# Design review: an antibody Fv against a Penicillium EthD domain-containing protein

Target, an EthD domain-containing protein from Penicillium: MPEAKKLVRVTVVLYRNPALTEDEFHRYWSEVHGPLVRGWLARHGIVKYTQNHTPSKLRQIMSQMNWQNDAVNFDDADGTGEVWMESLESFGAATKDPYYIEKVVPDEKYLLDVSRIRMSIGYEEHHVEEGMVRES

Starting Fv, numbered sequentially along each chain: VH: QVQLVQSGAEVKKPGASVKVSCKASGYTDYRNVIHWVRQAPGQGLEYMGWISTYSDQTNYAQKFQGRVTMTRDTSISTVYMEVRRLRSDDTAVYYCATLFFHHHVWGQGTLVTVSS VL: DIVMTQSPSSLSASVGDRVTITCRASQNIDIALHWYQHEPGKAPKLLIYATSRRKGGVTSRFSGSGSGTDFTLTISTLQPEDFATYYCLQDGESTHTFGGGTKVDIK

Co-folded model of the target and the binder:
């Protein structure tokens, strides 16, 4: 089997639309937005898509721990979406699908404060996986 | 509040073209689209396609590809839907609509009658 | 284009009856199935979106269920104002498709 250790990962940091309560945001993202985008992502070669939900209760737990580094800052993002692909051509193809303009963009505008979206692009190195130490 | 106001009823002969207008007001969201749907007498709703409110990007249902053209005039917040080479079975009420769940609005409909 | 098969094409029911309408998609559309109510002389009205989510202002006697290819609209207790034609709409891809419609007549 080919090794898949060079997947590209895109991370999108999300802040909820201020018109939505926290509960409305997390339910809608999971139950409506996820299903709306997952078929589109899959048909354009996205290998994996995850939603990391970061409600204020979880953020508060982390901020209250005793940190040795007193300069630690905790982001107030409501979540992160992540997608993995073999090349950025998949990302480009997805955004050229008319489905993106017609369905995805309006739903993002409803769900998110789009002015605060941040994106990063990178790759993973797995040093511990499933509780097992890994060599690169 | 979004409102969609369509042009008035039209009577056309087979082979002619018709161009229906749909003027949007109160709609300010970028990257949204106007959809067109028709209903012939005694028939169900039939989806035709969409046009973007911010570009000339369009997408047509297969049945209408090649016969329907959608255009826009951003200066007056208006989109147009033109059906060419009309046939008697193109007689229908034509609707423009926003079909986004949270901004869901239909125009009042435009009756197009195609008769010889 | 995805074909939507809606059944029944018509039905008669009494006030108070439970009414069930189904749509089947020719391919998997996940939850991208929406239900409309259409009365002659009026614009179509969205009742249910994303399979099961009720549009604001829609009475709770309307509910939707299903996923993938098989979907159901249920009216739990039919009222005189529910006398209309009902359509499913799929938007799992950019080209949408309506079901053939179900005319609900009150006996």
């Amino acid at each position: 089997m080919p090794e898949a250790k060079k997947l590209v990962r895109v991370t999108v940091v999300l802040y909820r639309n201020p018109a939505l309560t926290e509960d409305e945001f997390h339910r809608y993202w999971s139950e409506v937005h996820g299903p709306l985008v997952r078929g589109w992502l899959a048909r354009h070669g996205i290998v994996k898509y995850t939603q990391n939900h970061t409600p204020s209760k979880l953020r508060q737990i982390m901020s209250q721990m005793n940190w040795q580094n007193d300069a630690v800052n905790f982001d107030d993002a409501d979540g992160t979406g992540e997608v993995w692909m073999e090349s950025l051509e998949s990302f480009g193809a997805a955004t050229k699908d008319p489905y993106y303009i017609e369905k995805v963009v309006p739903d993002e505008k409803y769900l998110l404060d789009v002015s605060r979206i941040r994106m990063s692009i990178g790759y993973e190195e797995h040093h511990v996986e499933e509780g097992m130490v890994r060599e690169s | 509040q979004v409102q969609l106001v369509q042009s008035g009823a039209e009577v056309k002969k087979p082979g002619a073209s018709v161009k229906v207008s749909c003027k949007a007001s109160g709609y300010t969201d970028y990257r949204n689209v106007i959809h067109w749907v028709r209903q012939a007498p005694g028939q169900g709703l039939e989806y035709m396609g969409w046009i973007s409110t911010y570009s000339d990007q369009t997408n047509y249902a297969q049945k209408f590809q090649g016969r329907v053209t959608m255009t826009r005039d951003t200066s007056i917040s208006t989109v147009y839907m033109e059906v060419r080479r009309l046939r008697s079975d193109d007689t229908a009420v034509y609707y423009c609509a926003t079909l986004f769940f949270h901004h869901h609005v239909w125009g009042q409909g435009t009756l197009v009658t195609v008769s010889s | 284009d995805i074909v939507m098969t809606q059944s029944p094409s018509s039905l008669s029911a009494s006030v108070g009856d439970r009414v069930t309408i189904t749509c089947r998609a020719s391919q998997n559309i996940d939850i991208a199935l929406h239900w409309y109510q259409h009365e002659p002389g009026k614009a179509p009205k969205l009742l249910i979106y994303a399979t099961s989510r009720r549009k604001g202002g829609v009475t709770s006697r309307f509910s939707g269920s299903g996923s993938g290819t098989d979907f159901t609209l249920t009216i739990s207790t039919l009222q005189p104002e529910d006398f209309a034609t009902y359509y499913c709409l799929q938007d799992g891809e950019s080209t949408h498709t309506f079901g053939g419609g179900t005319k609900v007549d009150i006996k």

Every structure and binding outcome described here was predicted by computation, and none was measured.

## CDR-H3 and CDR-H1

VH F100L was flagged as probably neutral for affinity. In CDR-H3, the phenylalanine had packed against target P106, D107 and Y110, whereas leucine reached only P106. VH D29 also lost its salt bridge to target K109, but VH F101 settled against target V32, L36 and K103, which may have compensated. The starting design remained the baseline.

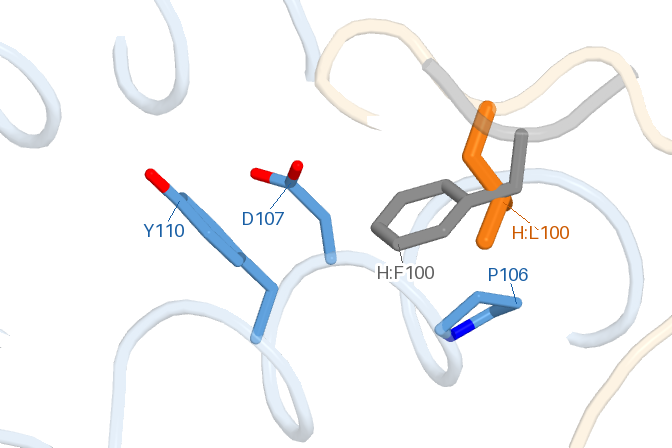
VH F100L with target P106, D107 and Y110; in the close-ups, the old side chain is gray, the new one orange and target residues blue. Here and below, any dashes link polar atoms that lie close in one sampled model; some don't hold up in repeat predictions, and the text doesn't count them.

One would expect the VH N32F mutant to bind about as tightly as the baseline. The CDR-H1 asparagine had rested on target P106, and the larger ring only grazed it. VH W50 and VL S94 gained hydrogen bonds to target E102, with no evident net benefit, and N32 was kept.

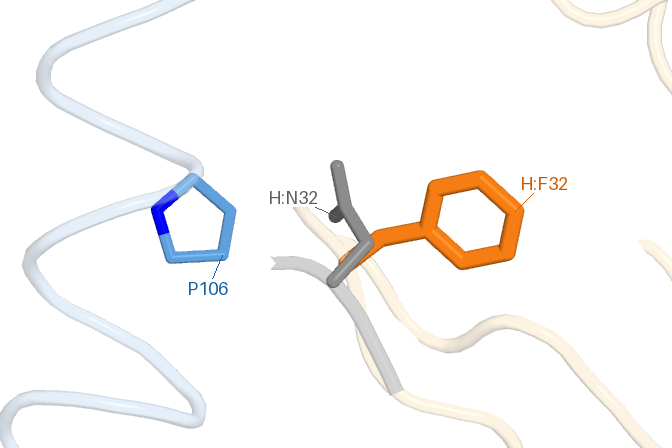
VH N32F with target P106.

## CDR-L3 and CDR-L1

The affinity of the VL D91Y/E93S mutant was estimated to be far below the baseline's. No reliable pose emerged, so only the old CDR-L3 contacts offered clues. D91 had packed against target K103 and formed a salt bridge with it, while E93 had only brushed target R43, Y99 and E102. Losing the lysine's charge partner seemed the likelier cause, but the substitutions were not separated. Both were dropped.

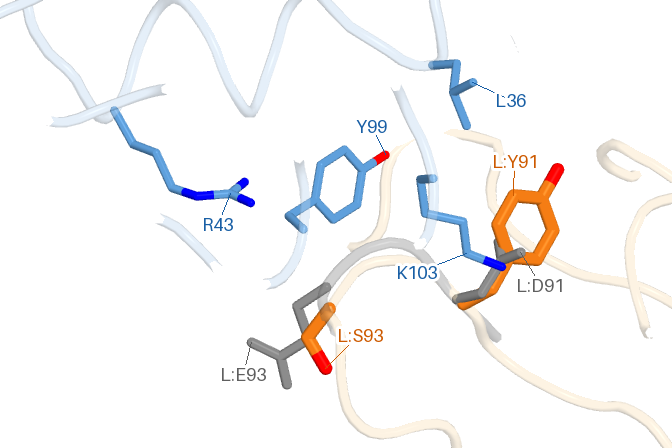
VL D91Y and E93S with target L36, R43, Y99 and K103.

VL D30Y was flagged for a possible large loss of affinity. This CDR-L1 aspartate had lain against target P35 and paired with target R38, and the mutant could not be placed with confidence. Tyrosine can pack on proline but cannot balance an arginine's charge, and its bulk may have added to the problem. D30 stayed.

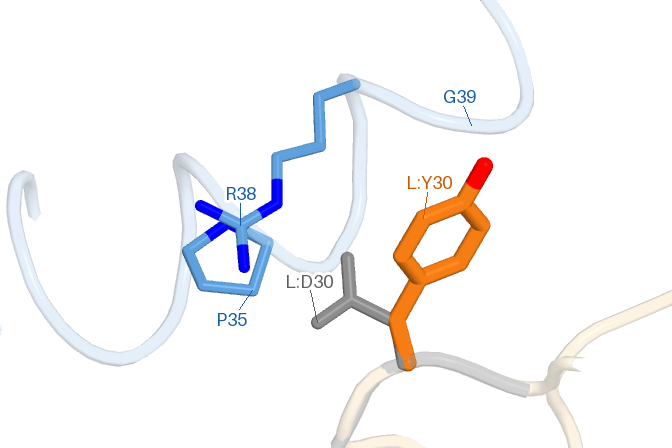
VL D30Y, overlaid on the earlier design's pose, with target P35, R38 and G39.

## CDR-H1 and CDR-H2

The VH D29P mutant was expected to bind more tightly than the baseline. It exchanged a salt bridge with target K109 for a glancing contact, while neighbouring VH Y30 began packing on target Y110. Proline restricts the backbone and may have held CDR-H1 in a shape that presented the tyrosine well. The salt bridge was apparently dispensable, and this mutant became the baseline.

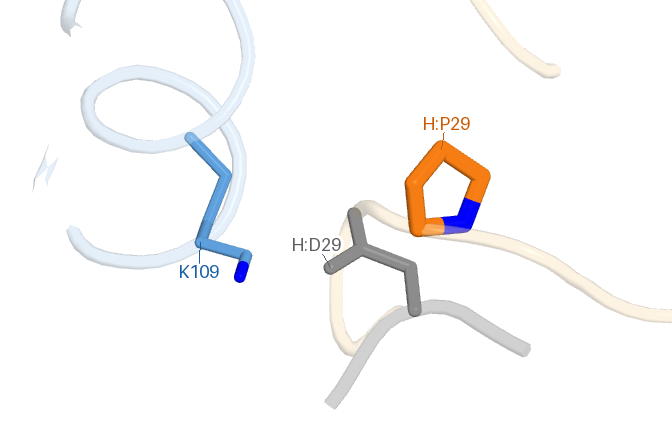
VH D29P with target K109.

Estimated affinity for VH S52E was lower than the baseline's. The CDR-H2 serine had hardly reached target I101. Glutamate packed against it, and VL S94 gained a hydrogen bond to the backbone of target Y99, but VH Q57 lost its hold on I101 and VH R31 left target V105. A longer, charged side chain may have crowded this nonpolar patch. S52 was retained.

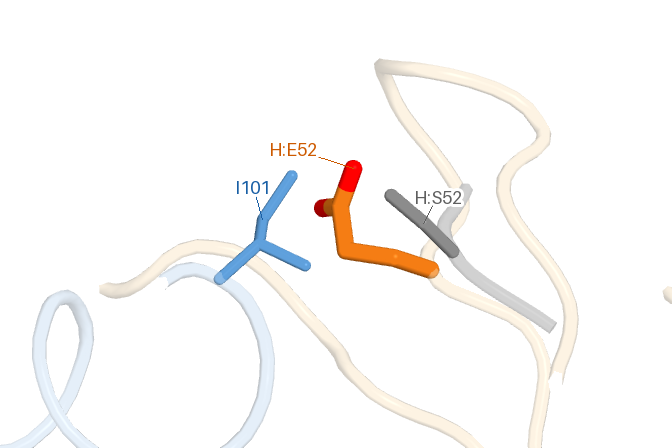
VH S52E with target I101.

## The VL loops and their VH partners

VH F101V with VL D30S drew a flag for possible affinity loss. F101 had only skimmed target Y28, L36 and K103, and valine made no lasting contact. Serine stayed near target P35 and R38 but could not preserve the salt bridge. VH H35 gained a hydrogen bond to target E102, while VH R31 lost its packing on target V105. The missing charge pair was a plausible cause, consistent with D30Y, though the VH substitution could also have contributed. Neither was kept.

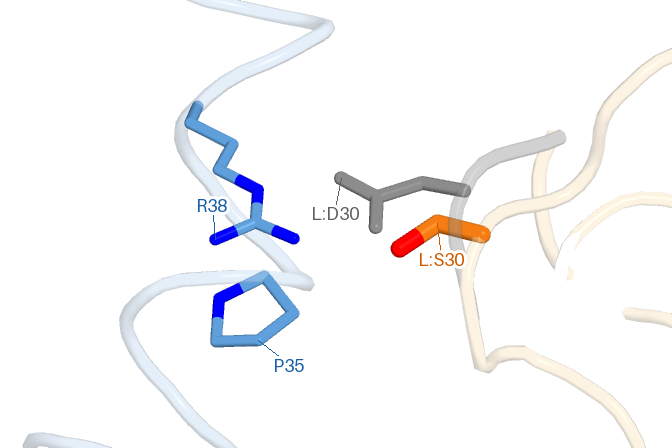
VL D30S with target P35 and R38.

One would expect the VL Y49L/R53H mutant to bind much more weakly than the baseline. R53, in CDR-L2, had formed a salt bridge with target E31 and packed on target V32, and framework Y49 had lightly touched target Y28. Neither replacement held a contact. Histidine is shorter than arginine and mostly uncharged, so it was probably a poor partner for the glutamate, although its effect was not isolated. Contacts also shifted in VH, where W50 gained a hydrogen bond to target E102 and Y54 replaced R31 on target V105. The baseline stood.

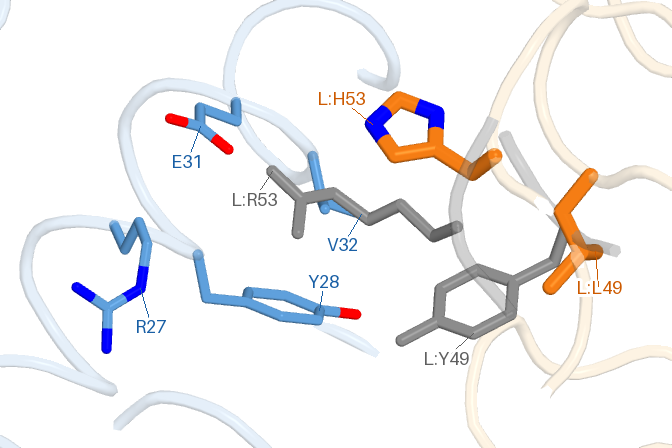
VL R53H and Y49L with target R27, Y28, E31 and V32.

The affinity of the mutant combining VH R31N and VL G92Y was estimated to exceed the baseline's. R31 had packed on target V105 but also put a positive charge near target K109; asparagine removed that charge and made no stable contact in this model. In CDR-L3, glycine had scarcely touched target R43 and Y99, whereas tyrosine packed on target G39, where the lack of a side chain lets a ring approach the helix. VH W50 gained a hydrogen bond to target E102, and VH Q57 left target I101. Reduced repulsion, new packing or both could have explained the result, and both substitutions entered the baseline.

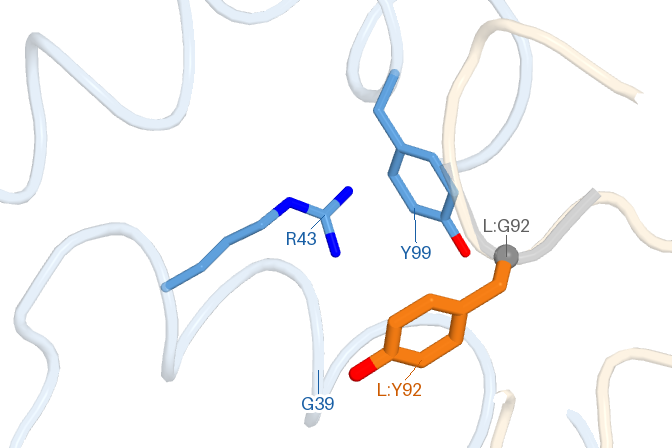
VL G92Y with target G39, R43 and Y99.

## The VH face around target I101 and E102

VH N32M/V33K was flagged for a possible steep drop in affinity. In the baseline, N32 had hydrogen-bonded to target K109 and V33 had packed on target E102. The mutant yielded no trustworthy pose. Lysine might seem a natural partner for E102, but a long, charged side chain may not have fitted where a compact valine sat. The tolerance of N32F pointed toward V33K as the cause, though that was on an earlier baseline and methionine was never tested alone. The pair was discarded.

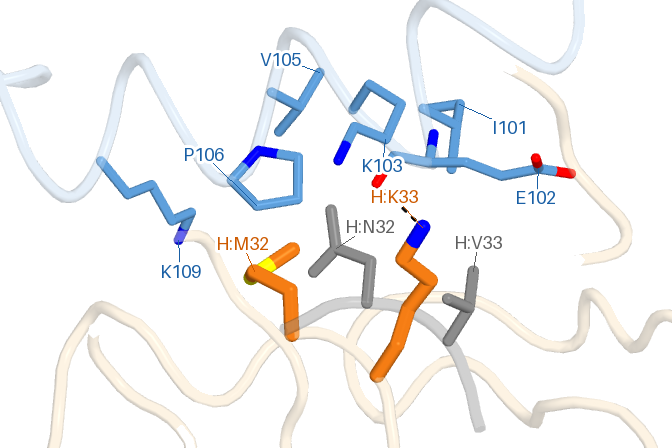
VH N32M and V33K with target I101, E102, K103, V105, P106 and K109.

Tighter binding than the baseline's was expected of the VH S55I/F101P mutant. S55, in CDR-H2, had made no persistent contact, and isoleucine now packed on target I101, a good nonpolar match. Proline gave up the faint contacts of F101 with target Y28, V32, L36 and K103, but may have stiffened CDR-H3. VH Y30 also gained packing on target P106. The credit could not be divided, and the double mutant became the baseline.

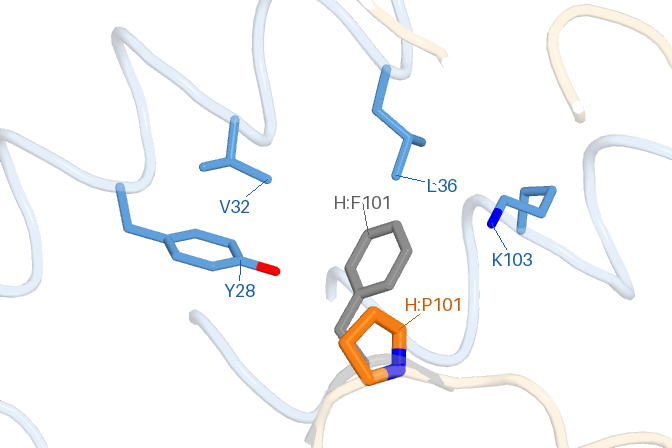
VH F101P with target Y28, V32, L36 and K103.

The mutant carrying VH H35Y and VL D30V had a lower estimated affinity than the baseline. Tyrosine kept the histidine's packing on target E102 and added a hydrogen bond. Valine packed on target P35 but forfeited the salt bridge to target R38, and VH N59 lost contact with target P98. As with the other D30 substitutions, the lost charge was a likely cause, leaving the value of H35Y unresolved. Neither was adopted.

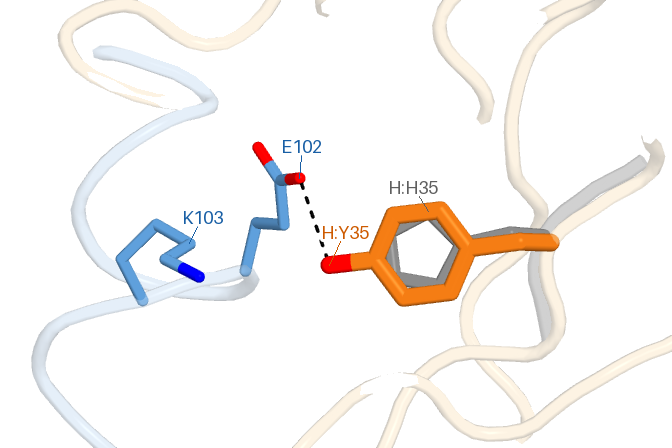
VH H35Y with target E102 and K103.

VH I55L/Q57L was flagged as likely to leave affinity unchanged. Both CDR-H2 positions packed on target I101 before and after the substitutions. That patch seemed to accept either branched side chain at position 55 and to gain little from a more hydrophobic position 57. The baseline kept I55 and Q57.

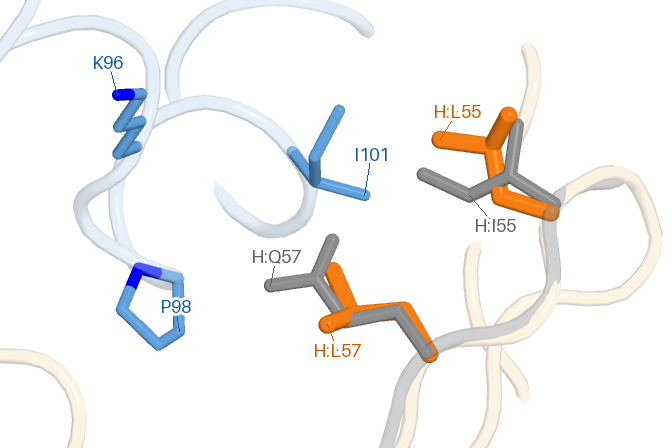
VH Q57L and I55L with target K96, P98 and I101.

## CDR-L3, CDR-H3 and nearby loops

One would expect VH S52Y with VL D91N to bind far more weakly than the baseline. S52 had only grazed target I101, D91 had packed and paired with target K103, and the mutant had no dependable pose. Asparagine has nearly the shape of aspartate without its charge, which again suggested a need for that salt bridge. However, tyrosine might have crowded position 52, as glutamate seemed to, so either substitution could have been responsible. Both were dropped.

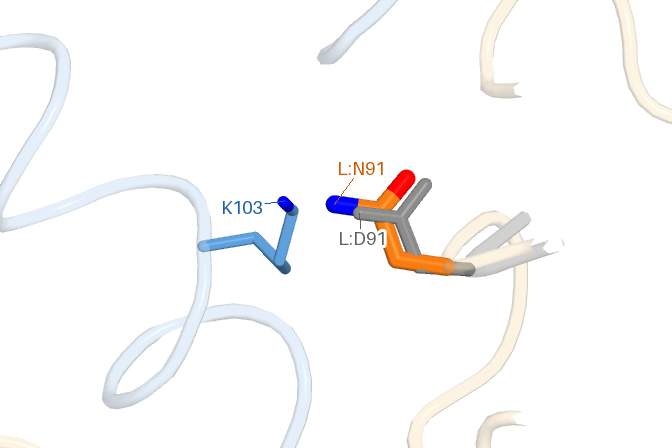
VL D91N, overlaid on the earlier design's pose, with target K103.

The affinity of VH H102P was estimated to fall below the baseline's. The CDR-H3 histidine had hydrogen-bonded to target Y28 and packed on both Y28 and target Y110. Proline, with neither a polar nor an aromatic side chain, was left just brushing Y28, and VH Y30 lost target P106. New contacts from VH Y54 to target V105 and the I101 backbone, and from the VL Y92 backbone to target R43, apparently did not compensate. H102 stayed.

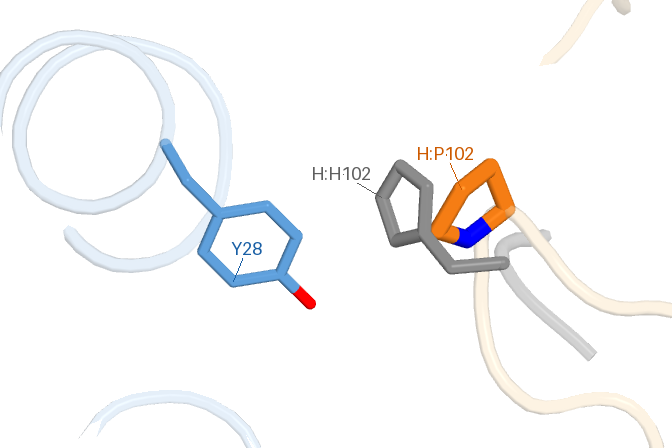
VH H102P with target Y28, with the old binder overlaid on the new pose.

VL A50W/Y92E was flagged for a possible loss of affinity. In CDR-L2, tryptophan reached target V32 and L36, where alanine had made no consistent contact, and VL S94 gained a hydrogen bond to the backbone of target Y99. Glutamate, however, lost the tyrosine's packing on target G39 and formed no salt bridge with nearby target R43. This fitted a preference for a ring at position 92, though the tryptophan's bulk could also have been costly. The baseline was unchanged.

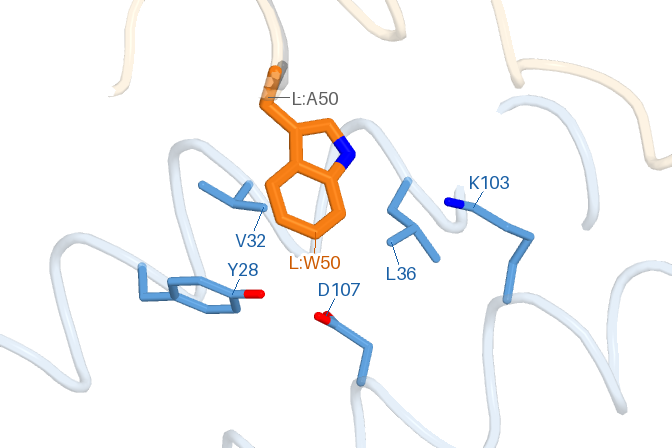
VL A50W with target Y28, V32, L36, K103 and D107.

## The resulting design

The best design carried VH D29P, R31N, S55I and F101P, together with VL G92Y. It was predicted to bind far better than the starting Fv, and its interface was modelled with confidence. In this complex, VH N31 packed on target V105 and K109.

Final sequence: VH: QVQLVQSGAEVKKPGASVKVSCKASGYTPYNNVIHWVRQAPGQGLEYMGWISTYIDQTNYAQKFQGRVTMTRDTSISTVYMEVRRLRSDDTAVYYCATLFPHHHVWGQGTLVTVSS VL: DIVMTQSPSSLSASVGDRVTITCRASQNIDIALHWYQHEPGKAPKLLIYATSRRKGGVTSRFSGSGSGTDFTLTISTLQPEDFATYYCLQDYESTHTFGGGTKVDIK

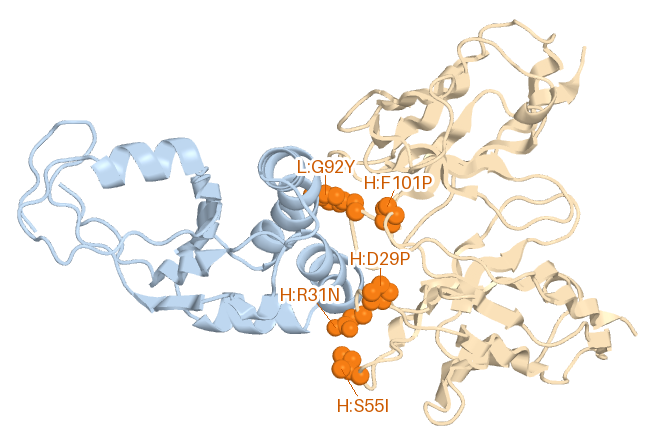
The whole final complex, with the target in pale blue, the binder in pale orange and side chains that differ from the start as orange spheres.

## What the target wants from a binder

The predictions favored charge partners on VL: aspartate at 30 for target R38, aspartate at 91 for target K103, and arginine at 53 for target E31. Every mutant that removed one was predicted to bind more weakly, though only position 30 was tested alone. Target K109 appeared to need no acidic partner, and the favored CDR-H1 had proline at 29, tyrosine at 30 against target P106, K109 and Y110, and a neutral residue at 31.

Elsewhere, the models favored histidine at VH 102 for target Y28 and Y110, isoleucine or leucine at VH 55 for target I101, and probably an aromatic at VL 92 over target G39. VH 100 packed on target P106 as either phenylalanine or leucine, and VH 101 needed no contact of its own. Target E102 was held by VH V33, H35 and W50 and by VL H96.

The predictions argued against trading the VL salt bridges for packing, placing proline at VH 102, or enlarging VH S52, and more tentatively against lysine at VH 33. Extra hydrogen bonds to target E102 appeared in favored and disfavored mutants alike, so they were a poor guide to predicted affinity.